# Designing a minibinder for a bacterial ABM domain-containing protein

Target sequence: MILRLWRTRIVLARESEYQRFANERSLPMFRSQSGFLGLYFSGSGEERVVVTVWTSGSAAEALEVSPTYLSTVAAIQEQGFLRPPQSVEVLEIQGTTFPT

Starting minibinder: RLNLKEFLGKEAKEVLKKVKKGVKEKAKELEKYPGGPFDYVYVKLKNGNSLLVKIKKDGDKITVTFYALLGPESVEIERYSLEEFLSQ

A model of the two together, with the target as the first chain:
């Protein structure tokens, strides 16, 4: 399994707009992707981290070129609440556990 | 396959001038960071299509990748090193 971490900063005064975009646009986009397993929207202060989980490296790579992803990237750029730069880390999940 | 000037049509000169300026500014900012960070320049065209330009620092090199957004479809149309693009 693959952990993908997308990092950005936001204009903090517009945090509600970011959260709405994440829930209403980004989440449906991620749910539409083959090999998508789940996500966390997270952050502190101006920092935001979207953690996504994928079945494989190939699934995470396919996201990067998918039309719905690139369309979502264009849409969030148009909002103007992101403070560049962005970054992506892709990591192999070597273990997991959740409370029952 | 799809050519950048064909995609941009009559707007090509104006759009590429704007993109070149944006790319220079964003690339300069990315130089302040270790490898991995990226940014975008986004341009809506009059015909309803859009151009999305990814500027990424990959190691000590910056690449510039052009994506054509054609309604529900997207296509990578060109990729440059920063130096190649700015020499245009």
């Amino acid at each position: 399994m693959i952990l993908r971490l997308w990092r950005t900063r936001i204009v903090l005064a517009r945090e509600s707009e970011y959260q709405r975009f994440a829930n209403e646009r980004s989440l449906p986009m991620f749910r539409s992707q083959s090999g998508f397993l789940g996500l966390y929207f997270s952050g502190s202060g101006e920092e935001r981290v979207v953690v996504t989980v994928w079945t494989s490296g190939s699934a995470a790579e396919a996201l990067e070129v998918s039309p719905t992803y690139l369309s979502t990237v264009a849409a969030i750029q148009e909002q103007g609440f992101l403070r560049p730069p962005q970054s992506v880390e892709v990591l192999e999940i070597q273990g997991t556990t959740f409370p029952t | 396959r799809l050519n950048l000037k064909e995609f941009l049509g009559k707007e090509a000169k104006e759009v590429l001038k704007k993109v070149k300026k944006g790319v220079k500014e964003k690339a300069k900012e990315l130089e302040k960071y270790p490898g991995g960070p990226f940014d975008y320049v986004y341009v809506k065209l009059k015909n309803g299509n859009s151009l999305l330009v990814k500027i990424k620092k990959d190691g000590d090199k910056i690449t510039v990748t052009f994506y054509a957004l054609l309604g529900p479809e997207s296509v990578e149309i060109e990729r440059y090193s920063l130096e190649e693009f700015l020499s245009q």

All structures and effects on binding described here come from computer prediction, not from laboratory tests.

## The binder's sheet and a nearby loop

Ile77, on the binder's fourth strand, has no lasting contact with the target. Is p.Ile77Leu a predicted downgrade from the baseline, the best design so far?

No, it is an upgrade and becomes the baseline. Leucine makes no lasting contact either, so the interface does not explain the gain.

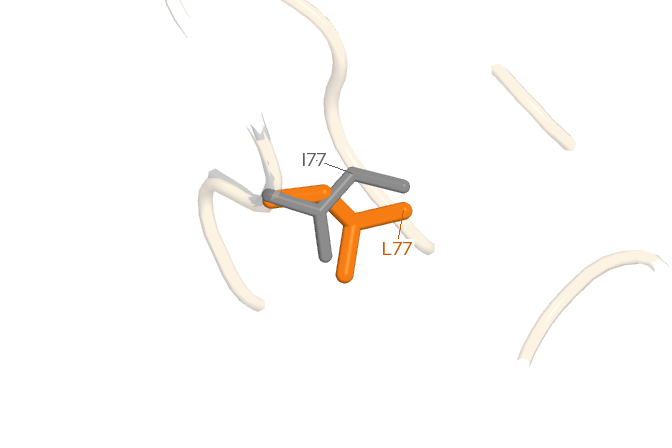
The p.Ile77Leu site, with the old side chain gray and the new one orange; target residues, blue in these close-ups, are too distant to appear. Throughout, dashed lines are the polar contacts of just the one model drawn; some don't hold up in repeat predictions, and the text doesn't count them.

Leu52, on the binder's second strand, rests against target helix residues Leu70 and Val73. Is predicted complex formation favoured or disfavoured by p.Leu52Gly?

Strongly disfavoured, and no reliable binding arrangement emerges. Removing the side chain probably leaves a gap in a hydrophobic contact, and glycine may also loosen the strand.

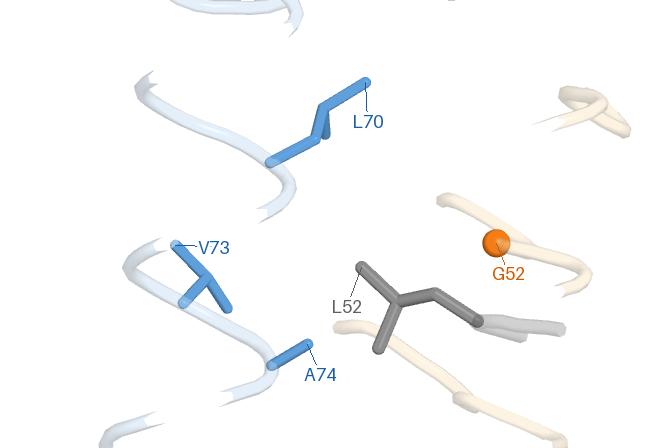
The p.Leu52Gly replacement with target Leu70, Val73 and Ala74.

Pro72, in a binder loop, only grazes target Pro67. Is the p.Pro72Tyr variant expected to bind better than the baseline?

No, far worse, and the model cannot place it on the target with confidence. The loop may need proline's rigidity or lack room for an aromatic ring.

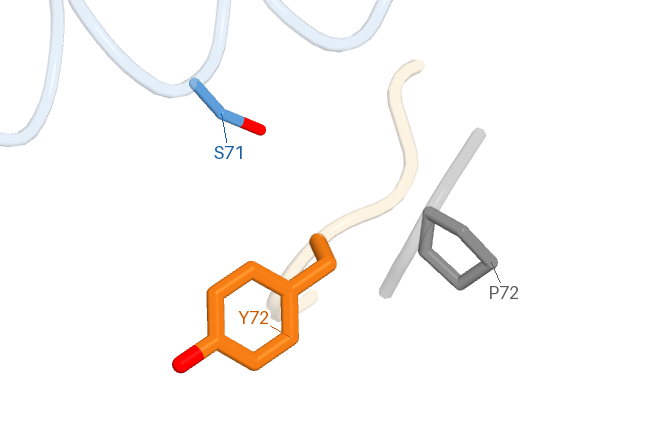
The p.Pro72Tyr replacement with target Ser71.

Lys54, on the binder's second strand, forms a salt bridge with target Glu64. Should p.Lys54Glu count as a predicted downgrade?

Yes, and the baseline stays. Glutamate finds no stable partner on the target, probably because a pair of opposite charges has become a pair that repels.

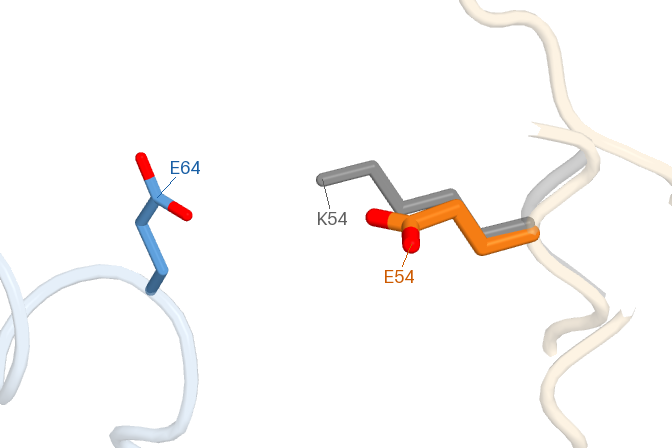
The p.Lys54Glu replacement with target Glu64.

## Along the binder's first strand

Binder Pro37 lies against target loop residue Pro85. Does the model favour or disfavour the complex with p.Pro37Val?

It favours it, and the replacement is carried forward. Valine keeps the Pro85 contact. The gain may come from the backbone, since proline fits poorly in a strand and the neighbouring binder residue, Phe38, pairs with the target's strand.

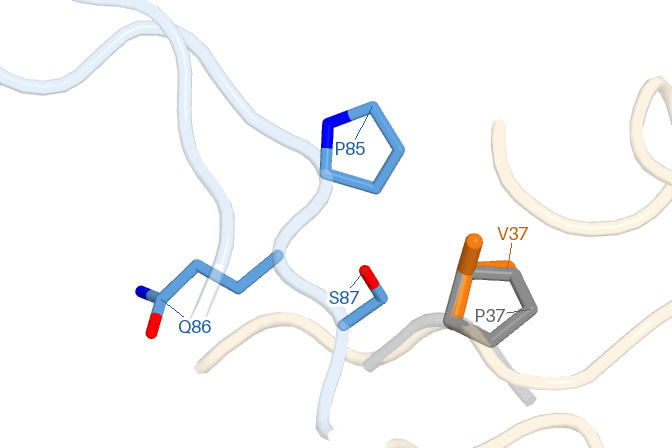
The p.Pro37Val replacement with target Pro85, Gln86 and Ser87.

Binder Val43 makes no persistent contact with the target. Does p.Val43Ala give a better predicted binder?

No, the two are on par, and valine stays. Alanine is also out of contact. Binder Leu30 loses touch with target Pro85, at no evident cost.

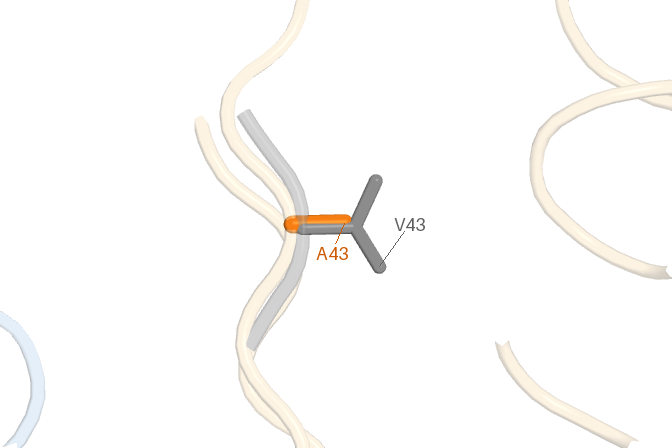
The p.Val43Ala site, with no target residue near enough to draw.

Binder Tyr42 leans on Ala74 and Glu78 of the target's helix. Is p.Tyr42His a step down in predicted binding?

No, it is a step up and joins the baseline. Histidine keeps both contacts and adds a hydrogen bond to target Glu78, which plausibly explains the gain. Elsewhere, binder Glu29 meets target Pro84, while binder Leu30 and Asp39 leave target Pro85 and Pro84, respectively. Binder Lys44 loses its salt bridge to target Glu78.

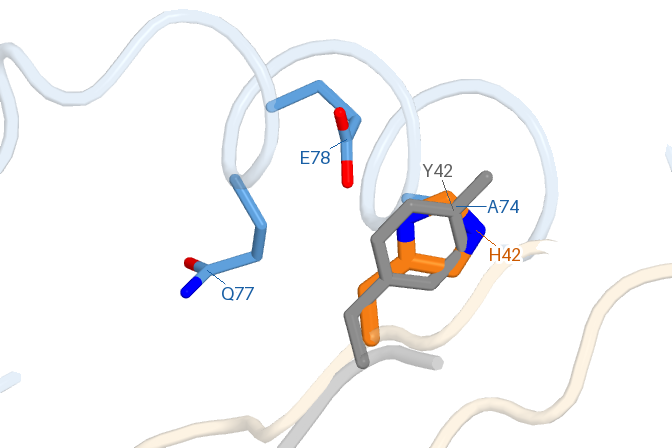
The p.Tyr42His replacement with target Ala74, Gln77 and Glu78.

Binder Val37 touches target Pro85. Is modelled complex formation helped or hindered by p.Val37Ala?

Neither, so valine remains. Alanine still reaches target Pro85, suggesting that a small side chain is enough here.

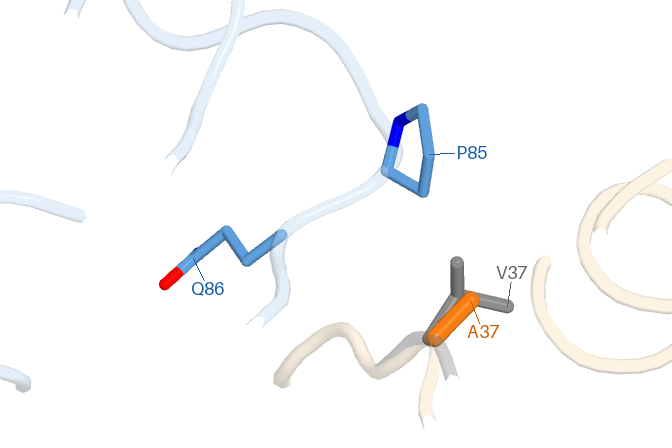
The p.Val37Ala replacement with target Pro85 and Gln86.

## Facing the target's helix and strand

Ser74, on the binder's fourth strand, hydrogen-bonds to the backbone of target Val65 and touches target Pro67. Is the p.Ser74Tyr variant predicted to outperform the baseline?

No, it is much poorer. Tyrosine gives up both interactions and lies against target Leu70, which binder Leu52 and Leu69 no longer touch. The large ring probably displaces these leucines while sacrificing a short polar link.

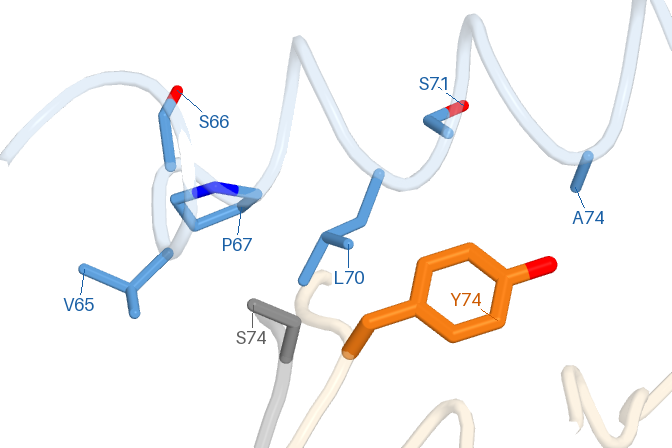
The p.Ser74Tyr replacement with target Val65, Ser66, Pro67, Leu70, Ser71 and Ala74.

Binder Phe38 makes a backbone-to-backbone hydrogen bond with target Gln86 and lies along target strand residues Gln86, Ser87 and Val88. Is p.Phe38Leu a predicted downgrade?

No, it is essentially a lateral move and is not adopted. Leucine keeps the bond and the Gln86 contact but misses target Ser87 and Val88. Binder Lys44 and Lys54 regain salt bridges to target Glu78 and Glu64, respectively, and binder Glu29 leaves target Pro84. Either the ring's extra reach is dispensable or the salt bridges compensate.

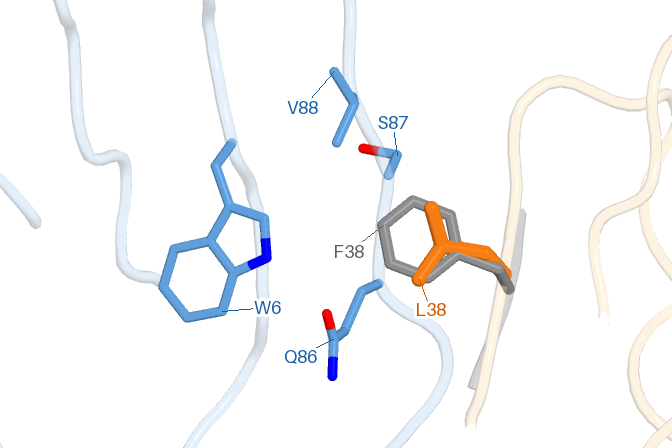
The p.Phe38Leu replacement with target Trp6, Gln86, Ser87 and Val88.

Starting again from binder Phe38, paired with the target's strand, is the predicted complex favoured or disfavoured by p.Phe38Trp?

Heavily disfavoured. Tryptophan keeps phenylalanine's contacts and even adds a hydrogen bond to target Gln86, so local contacts do not explain the drop. Its bulk may shift the binder, since binder Glu29 leaves target Pro84 and binder Ser74 loses its bond to target Val65.

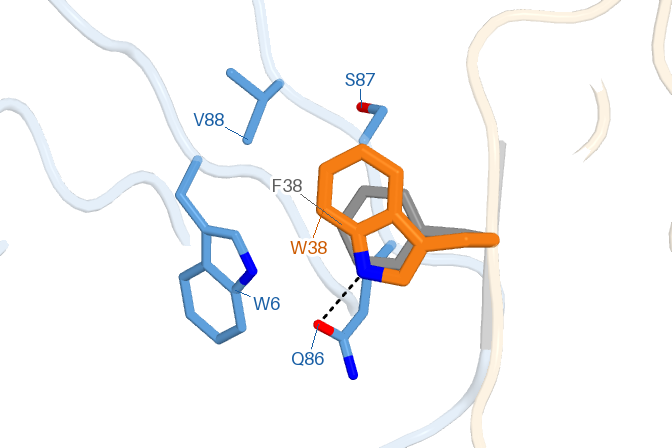
The p.Phe38Trp replacement with target Trp6, Gln86, Ser87 and Val88.

Binder Tyr40 touches target Val73, Gln77 and Gln86, and its backbone hydrogen-bonds to that Gln77. Does p.Tyr40His improve predicted binding?

No, it is level with the baseline and is not kept. Histidine loses Gln86 but retains the helix contacts and backbone bond, which may be sufficient. Binder His42 now touches target Gln77, while the bond from binder Ser74 to target Val65 disappears.

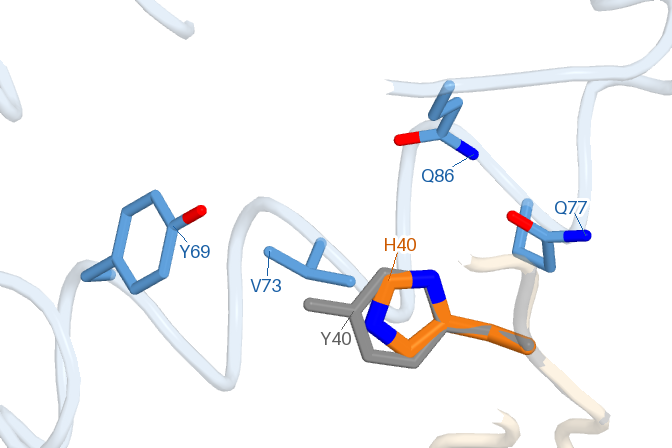
The p.Tyr40His replacement with target Tyr69, Val73, Gln77 and Gln86.

With binder Tyr40 still spanning the target's helix and strand, should p.Tyr40Asp be considered a predicted downgrade?

No, it performs about the same, and tyrosine stays. Aspartate touches target Val73 and Gln77 without the backbone bond, so even that bond seems optional. Binder Phe38 gains contact with target Trp6, and binder Ser74 again loses its bond to target Val65.

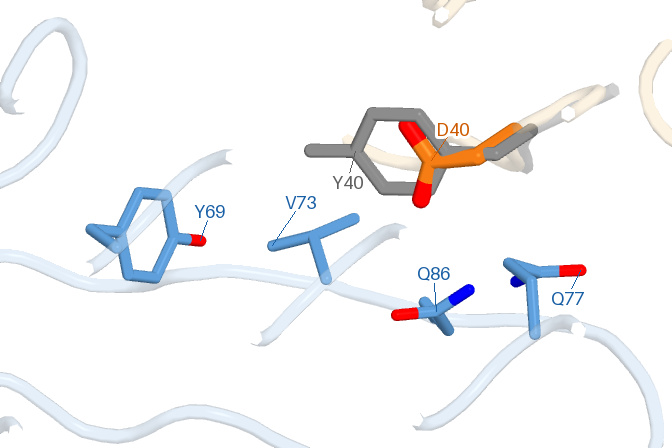
The p.Tyr40Asp replacement with target Tyr69, Val73, Gln77 and Gln86.

Leu69, on the binder's third strand, nestles against target Leu70. Does p.Leu69Phe favour or disfavour the modelled complex?

It disfavours it sharply. Phenylalanine reaches target Ser71 and Ala74 as well as Leu70, and binder Lys44 regains its salt bridge to target Glu78. The ring may nevertheless crowd the helix. Binder Ser74 loses its bond to target Val65, but the position 40 variants tolerate that loss, so it is unlikely to be the whole cause.

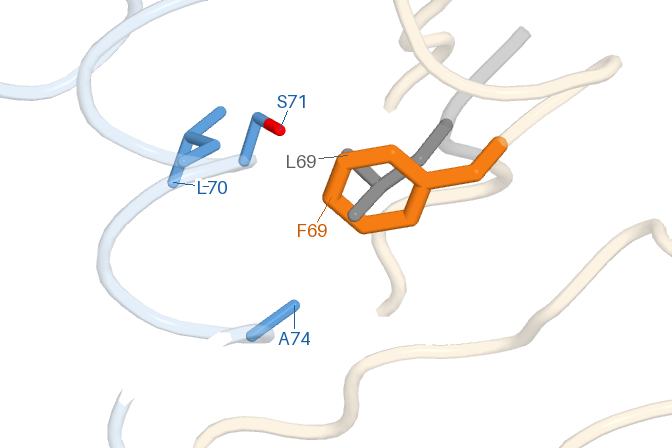
The p.Leu69Phe replacement with target Leu70, Ser71 and Ala74.

## The first and second strands

Binder Val37 sits against target Pro85. Is p.Val37Pro, which restores the starting residue, expected to bind better than the baseline?

No, it is poorer, so valine stays. Proline only brushes target Pro85 and Gln86, and binder Tyr40 loses contact with that Gln86. Since both valine and alanine work here, proline's constrained backbone is the likely problem.

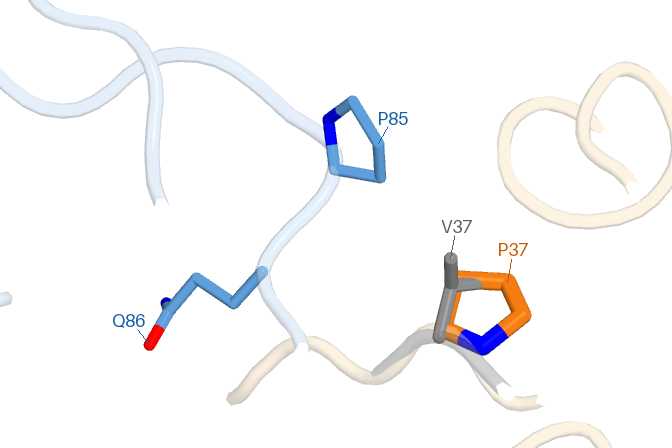
The p.Val37Pro replacement with target Pro85 and Gln86.

Binder Leu52 now touches target Leu70, Val73 and Ala74. Is p.Leu52Tyr a downgrade in the predictions?

Yes, a large one. Tyrosine reaches the same residues, and binder Lys54 regains its salt bridge to target Glu64. However, binder His42 and Lys44 no longer rest against target Glu78, and binder Glu29 leaves target Pro84. Given that glycine also fares badly, the site appears to need a medium-sized hydrophobic side chain.

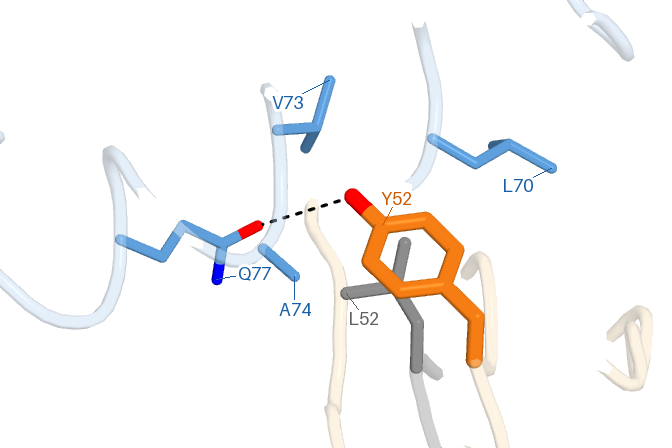
The p.Leu52Tyr replacement with target Leu70, Val73, Ala74 and Gln77.

Binder Tyr40 contacts target Val73, Gln77 and Gln86. Is predicted complex formation favoured or disfavoured by p.Tyr40Arg?

Neither, and the baseline is unchanged. Arginine keeps the helix contacts and the backbone bond to target Gln77, but not the Gln86 contact. Binder Asp39 gains a hydrogen bond to target Gln77, while binder Leu52 slips off target Val73. Position 40 seems largely indifferent to charge.

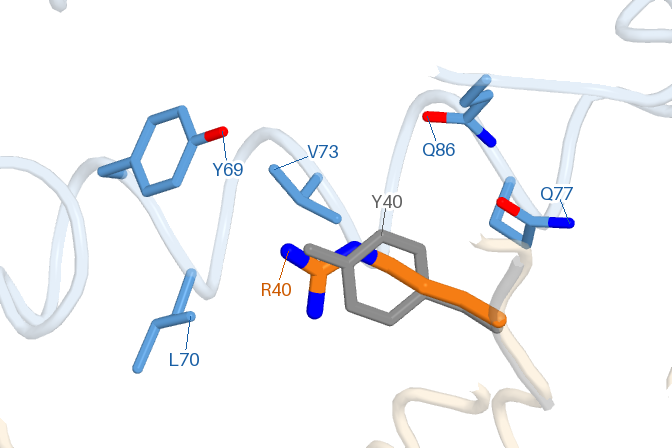
The p.Tyr40Arg replacement with target Tyr69, Leu70, Val73, Gln77 and Gln86.

## What the target wants from a binder

The best design carries p.Pro37Val/p.Tyr42His/p.Ile77Leu. It is predicted to bind far better than the starting design, with a confidently modelled interface.

Its sequence is: RLNLKEFLGKEAKEVLKKVKKGVKEKAKELEKYPGGVFDYVHVKLKNGNSLLVKIKKDGDKITVTFYALLGPESVELERYSLEEFLSQ

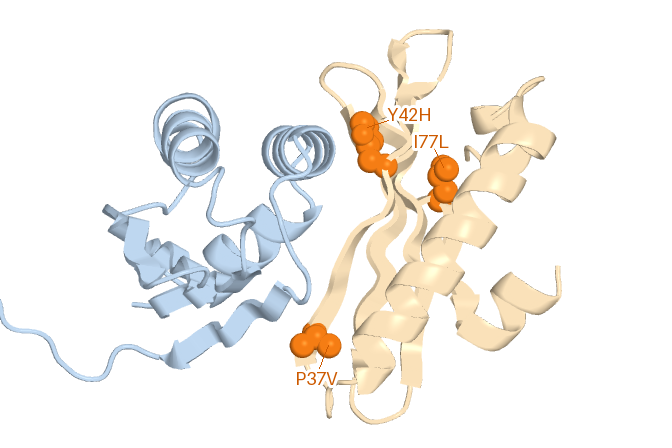
The final complex, with the target pale blue, the binder pale orange and the side chains that differ from the start as orange spheres.

Against the target's helical face, the predictions favour leucines at binder positions 52 and 69, which join binder Tyr67 around target Leu70. Polar residues flank this hydrophobic patch: binder His42 hydrogen-bonds to target Glu78, and the small binder Ser74 bonds to the backbone of target Val65. Near target Glu64, lysine is preferred to glutamate at binder position 54, although its salt bridge comes and goes.

At the target's strand, they favour backbone pairing with Gln86 through phenylalanine or leucine at binder position 38, with valine or alanine at 37 against target Pro85. Binder position 40 accepts varied side chains, and leucine is preferred to isoleucine at 77 for reasons the contacts leave open.

The binder replacements that the predictions disfavour are proline at 37, glycine at 52, glutamate at 54, and added aromatic bulk: tryptophan at 38, phenylalanine at 69, or tyrosine at 52, 72 or 74. On this surface, a side chain that fits appears to matter more than one that touches more of the target.